The target is a TIGR03067 domain-containing protein from Cytophagales.

Target sequence: MQNILFTILFLYAMSAATSSTAQTFDGVWIPVKQELNGQPLPADSQSKLIIQGGTYTFETSYATDRGDSTYGDGKMDIYSRDGANKGKHFKAIYKMVDDQLIVCYNLAGDRYPENFETQGNALFFLCVFQRQR

Starting nanobody: QVQLQESGGGLVQAGGSLRLSCAASERIENLFAVGWFRQAPGREREFLAQIVVRIGSAYYAESVKDRTTISRDNAKNTVYLEMNNLNADDTGIYFCAAGKGFLARKPEDFDYWGQGTQVTVSS

The predicted pose of the binder on its target:
Amino acid sequence: MQNILFTILFLYAMSAATSSTAQTFDGVWIPVKQELNGQPLPADSQSKLIIQGGTYTFETSYATDRGDSTYGDGKMDIYSRDGANKGKHFKAIYKMVDDQLIVCYNLAGDRYPENFETQGNALFFLCVFQRQR
Amino acid sequence: QVQLQESGGGLVQAGGSLRLSCAASERIENLFAVGWFRQAPGREREFLAQIVVRIGSAYYAESVKDRTTISRDNAKNTVYLEMNNLNADDTGIYFCAAGKGFLARKPEDFDYWGQGTQVTVSS
């Protein structure tokens, strides 16, 4: 009885500690490649993505988008709360390649992309980010 | 505040062509997309076409893609809609719309709307 209860509490603690070591993308990210439905979509020179904990800000010379993001296991969910995309939910997949963060967004928000190809999907947006500094 | 003004509506013959213009009050490069919708009597607004203004990439509703062209002229802050082989079902009010956010091709994804221009197709 005593050992079983102690074991359960230990597993909860380990679970919490494991979660605290999850990958984090906090920082400022500069888009170096963007693509929508298989076509290049150049970022303007002022574009940046700021990730801080569970929040994000995406800035361009013409718009700002702020909200909450969650990510893990190669999947990301973006909930815009303020700015150009207010009220929209995007589902995305991501990977790291050579210190670049590659994100493929489904701007319809109805399912995660299955791969990083956007051609043939009118609302699939690919962005390759490089960390600033 | 972006203001949009449609022009080029009116009466056209069946089998003819529609050529509409949408003039914007500011540089269209400050927008993400400009699109065209129409509303036939008694029906909901129907997406026709949109253009991602910075790259000129165009997307069309399946029902009209074979006879429709959307284009832009950044120097004139204007987006154009051309549609050929008109029929009576093309009668309605045509709206220009614009947004600063990502594309979703739904009316609620567009932040700015023109007042609309009537197109009537005679048989």

The target site spans strands and loops, mixing hydrophobic residues (L36, L41, F58, F90, L107, L123, F125) with more polar ones (N37, Y62, N85, K88). All structures and changes in binding are computed, not measured. The starting nanobody, which has no reliably modelled pose, is the first working design.

## Step 1: CDR2 and CDR3

I55L reshapes an aliphatic binder side chain, while K100V and R105M remove positive charges. The original residues have no assignable contacts. Predicted binding is weaker, with no dependable pose to explain why.

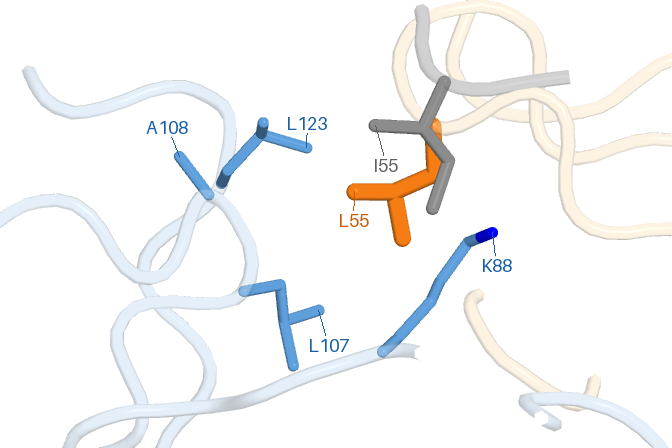
I55L with target K88, L107 and L123, showing the old side chain in gray, the new in orange and target residues in blue. In every panel, a dashed line is a polar contact in that particular model; some don't hold up in repeat predictions, and the text doesn't count them.

## Step 2: Hydrophobic side chains

S57L and Y59F remove hydroxyls from CDR2, while G101L and F102V put branched side chains in CDR3. The variant scores below the starting design, and its placement remains uncertain.

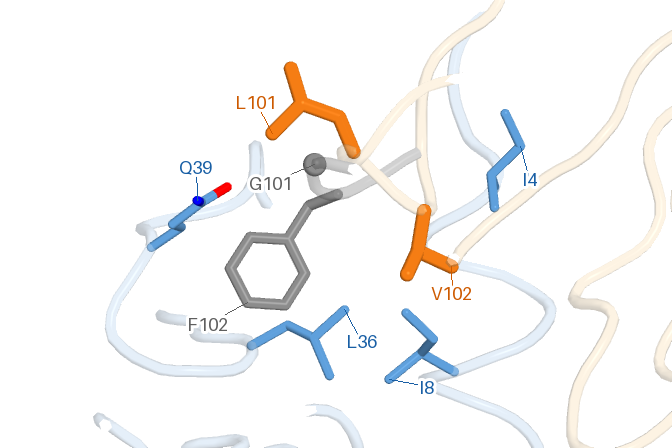
F102V and G101L with target I4, I8, L36 and Q39.

## Step 3: Moving a charge

G101R, L103M and R105I shift an arginine earlier in CDR3, with hydrophobic residues following it. Predicted binding weakens, again without interpretable contacts.

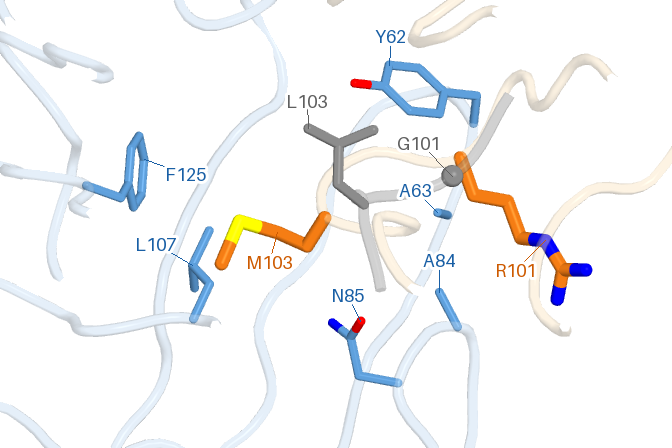
L103M and G101R with target Y62, N85, L107 and F125.

## Step 4: Paired tryptophans

R54S shortens a CDR2 side chain, and G101W and F102W enlarge two in CDR3. This scores below the starting design, which is retained; no pose is clear enough to suggest a cause.

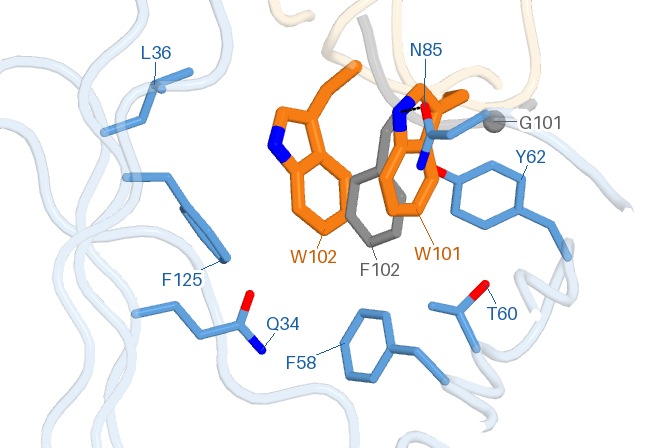
F102W and G101W with target L36, F58, Y62 and F125.

## Step 5: All three loops

F32W enlarges a CDR1 ring, I55V trims CDR2, and L103N adds an amide to CDR3, all at positions without established contacts. Predicted binding is far stronger, and this becomes the working design.

A well-defined pose emerges. Binder W32 lies against target L36, L41 and F125, and V55 also meets L41. Binder N103 rests on target L107 and hydrogen-bonds to its backbone. Broader hydrophobic coverage and a directional bond plausibly settle the pose, though the individual contributions cannot be separated.

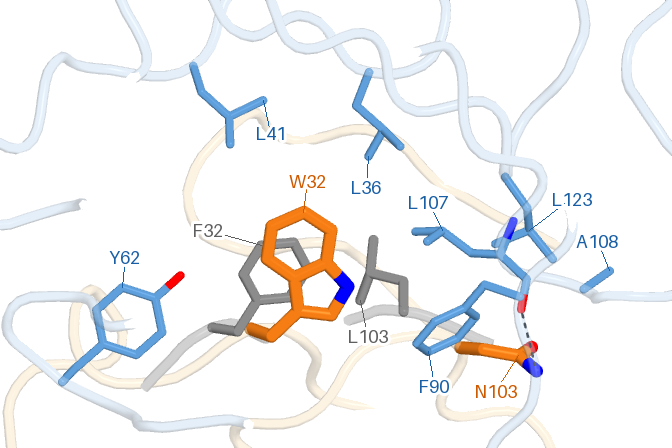
L103N and F32W with target L36, L41 and L107.

## Step 6: Polar side chains

R54Y replaces an arginine lying against target Y62, S57D a serine hydrogen-bonded to N37, and G101S a glycine grazing A84, N85 and K88. The variant scores far below the working design.

Binder Y54 contacts target L41 instead, D57 still bonds to N37, and S101 bonds to N85. Binder F102 loses target F125. That loss, or the cost of partly burying aspartate, may outweigh the added contacts.

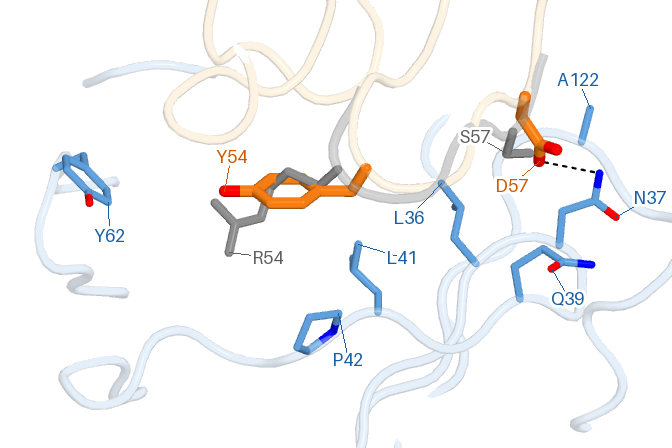
R54Y and S57D with target N37, L41 and Y62.

## Step 7: Two rings and an arginine

N30F and R54Y replace residues that respectively brush and rest on target Y62; G101R replaces the glycine near target K88. Predicted binding is much weaker, and the pose becomes uncertain. Every replacement of binder G101 so far accompanies a decline, suggesting that glycine's small size or flexibility matters.

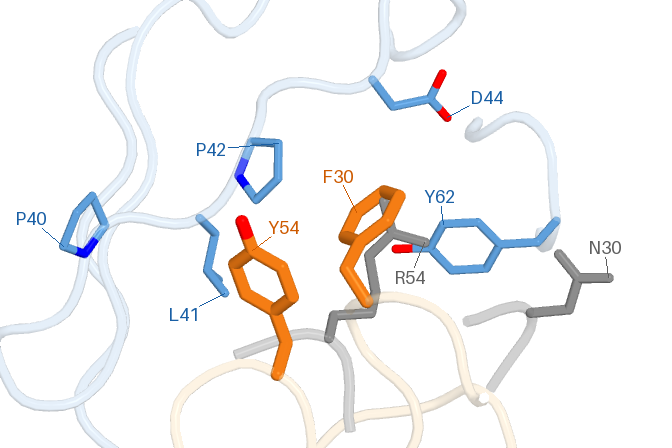
R54Y and N30F with target L41, P42 and Y62.

## Step 8: Exchanging polarity

S57M removes the hydroxyl bonded to target N37, and R105I alters a contact with L123. F102Q replaces a residue nestled among target N85, F90, L107 and F125. The result scores far below the working design and cannot be placed reliably. Glutamine probably suits that largely hydrophobic pocket poorly, and methionine cannot reproduce serine's hydrogen bond.

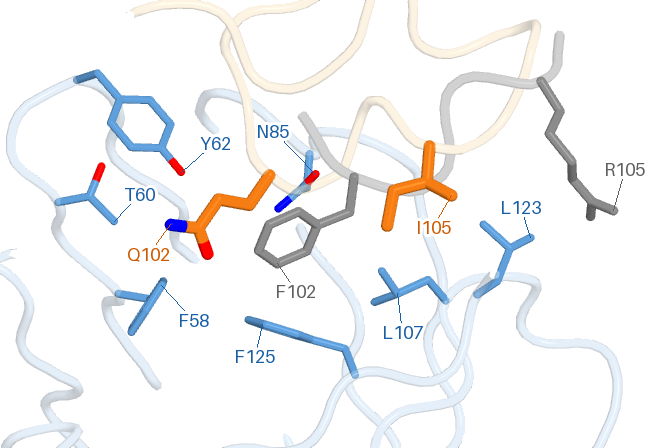
F102Q and R105I with target F58, L107, L123 and F125.

## Step 9: Nonpolar replacements

V55L lengthens the side chain on target L41, S57A removes the hydroxyl partnering N37, and G101F adds a ring near A84, N85 and K88. Predicted binding weakens sharply, leaving no trustworthy pose. Crowding and the missing hydrogen bond are both possible causes.

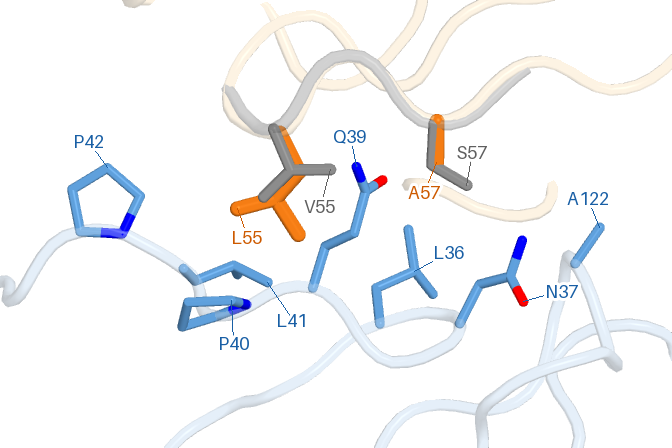
V55L and S57A with target L36, N37 and L41.

## Step 10: Four packing positions

V52S, R54E and V55F change residues touching target L36, Y62 and L41, respectively, while F102L removes the ring beside F90. This variant falls far below the working design. Its pose is unresolved, so disrupted hydrophobic packing is only a tentative explanation.

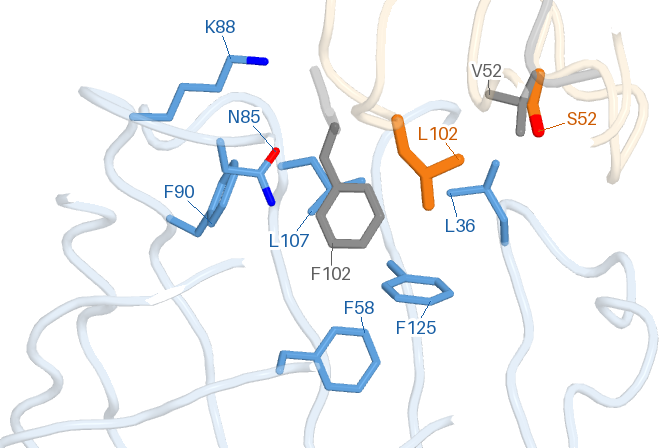
F102L and V52S with target L36, F90 and L107.

## Step 11: Mostly CDR3

F102L recurs, now with N103S at the bond to target L107, R105Y beside L123, and G56S at a position without steady contact. Predicted binding is weaker, although the pose holds.

Binder L102 keeps the backbone hydrogen bonds and most of the packing, and Y105 reaches target A108 and L123. However, S103 loses the bond to L107, perhaps because serine is too short, and binder D109 trades its salt bridge with target K88 for a backbone hydrogen bond. These polar losses may explain the decline.

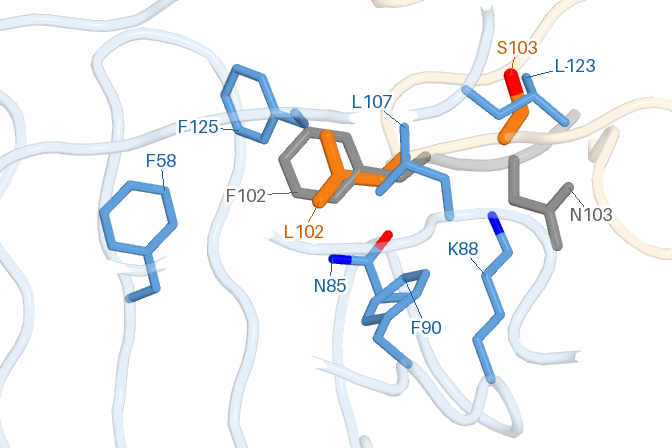
F102L and N103S with target K88, F90 and L107.

## Step 12: Redistributing charge

E29S replaces a residue with no stable contact. N30R and K100H replace two that skim target Y62, and R54S one resting on it. The variant scores above the working design and replaces it.

Binder R30 and H100 both lie against target Y62, H100 also meets A63, and S54 contacts P42. Binder V55 extends to target Q39 and to L36, which W32 releases, while S57 gains a hydrogen bond to the A122 backbone. Arginine and histidine have flat groups suited to aromatic surfaces, so fuller coverage of Y62 may contribute.

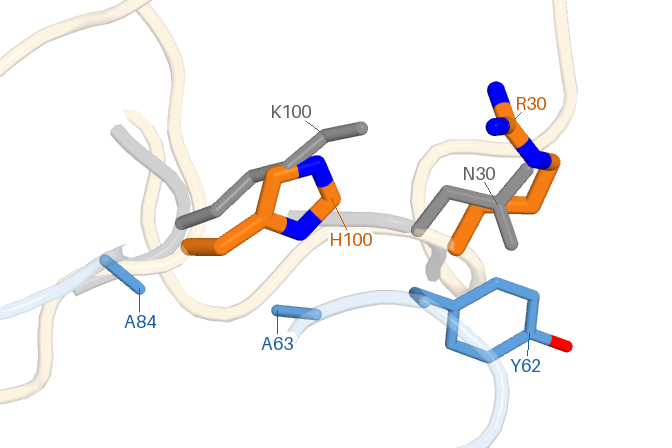
K100H and N30R with target Y62, A63 and A84.

## Step 13: Two valines and a glutamine

S29V alters a marginal contact with target Y62, S54Q the contact with P42, and F102V the ring among F58, F90, L107 and F125. Predicted binding is far weaker.

Binder V102 reaches neither F58 nor F125 of the target, and W32 also loses F125. Binder V29 and Q54 make little contact. Valine probably underfills the pocket.

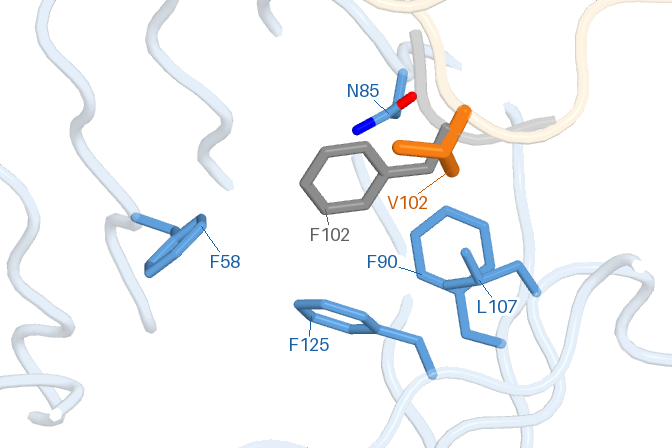
F102V with target F58, F90, L107 and F125.

## Step 14: Changing size

W32Y shrinks the ring on target L41 and F125, and S57T branches the residue bonded to N37 and A122. N103G removes the amide bonded to target L107. The design scores far lower and has no dependable pose. Reduced hydrophobic coverage and disturbed hydrogen bonding could each be responsible.

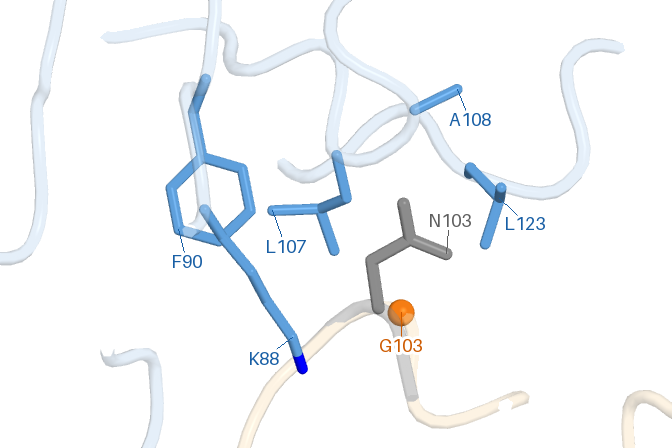
N103G with target K88, L107 and L123.

## Step 15: Around the contact surface

V52T adds a hydroxyl beside target L36, while L31F, A104P and K106E change residues without persistent target contacts. Predicted binding is stronger, and all four substitutions are kept.

Binder T52 still meets target L36, and N103 gains contact with L123. Binder F31, P104 and E106 remain off the interface. Proline may stiffen CDR3, but the contacts explain little of the gain.

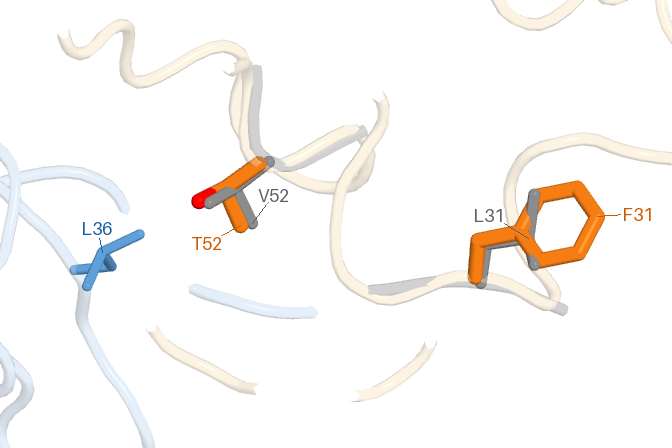
V52T and L31F with target L36.

## What the predictions favor

The best design combines steps 5, 12 and 15 and scores far above the start.

Final sequence: QVQLQESGGGLVQAGGSLRLSCAASERISRFWAVGWFRQAPGREREFLAQITVSVGSAYYAESVKDRTTISRDNAKNTVYLEMNNLNADDTGIYFCAAGHGFNPREPEDFDYWGQGTQVTVSS

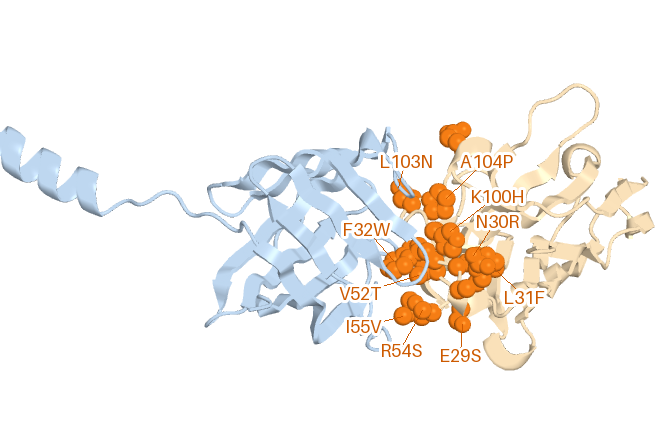
The final complex, with the target pale blue, the binder pale orange and side chains that differ from the start as orange spheres.

The predictions favor two aromatic binder anchors: F102 among target F58, F90 and L107, and W32 across L41 and F125. Compact side chains at binder positions 52, 54 and 55 cover target L36, L41 and P42, while R30 and H100 engage Y62. The main polar links join binder S57 to target N37 and A122, N103 to the L107 backbone, and D109 to K88.

Because substitutions always come in groups, single-position preferences remain inferences. The modelled results argue against shrinking binder W32, F102 or N103, replacing S57 or G101, or enlarging V55. They favor hydrophobic side chains sized to each patch, with the neighboring hydrogen bonds preserved.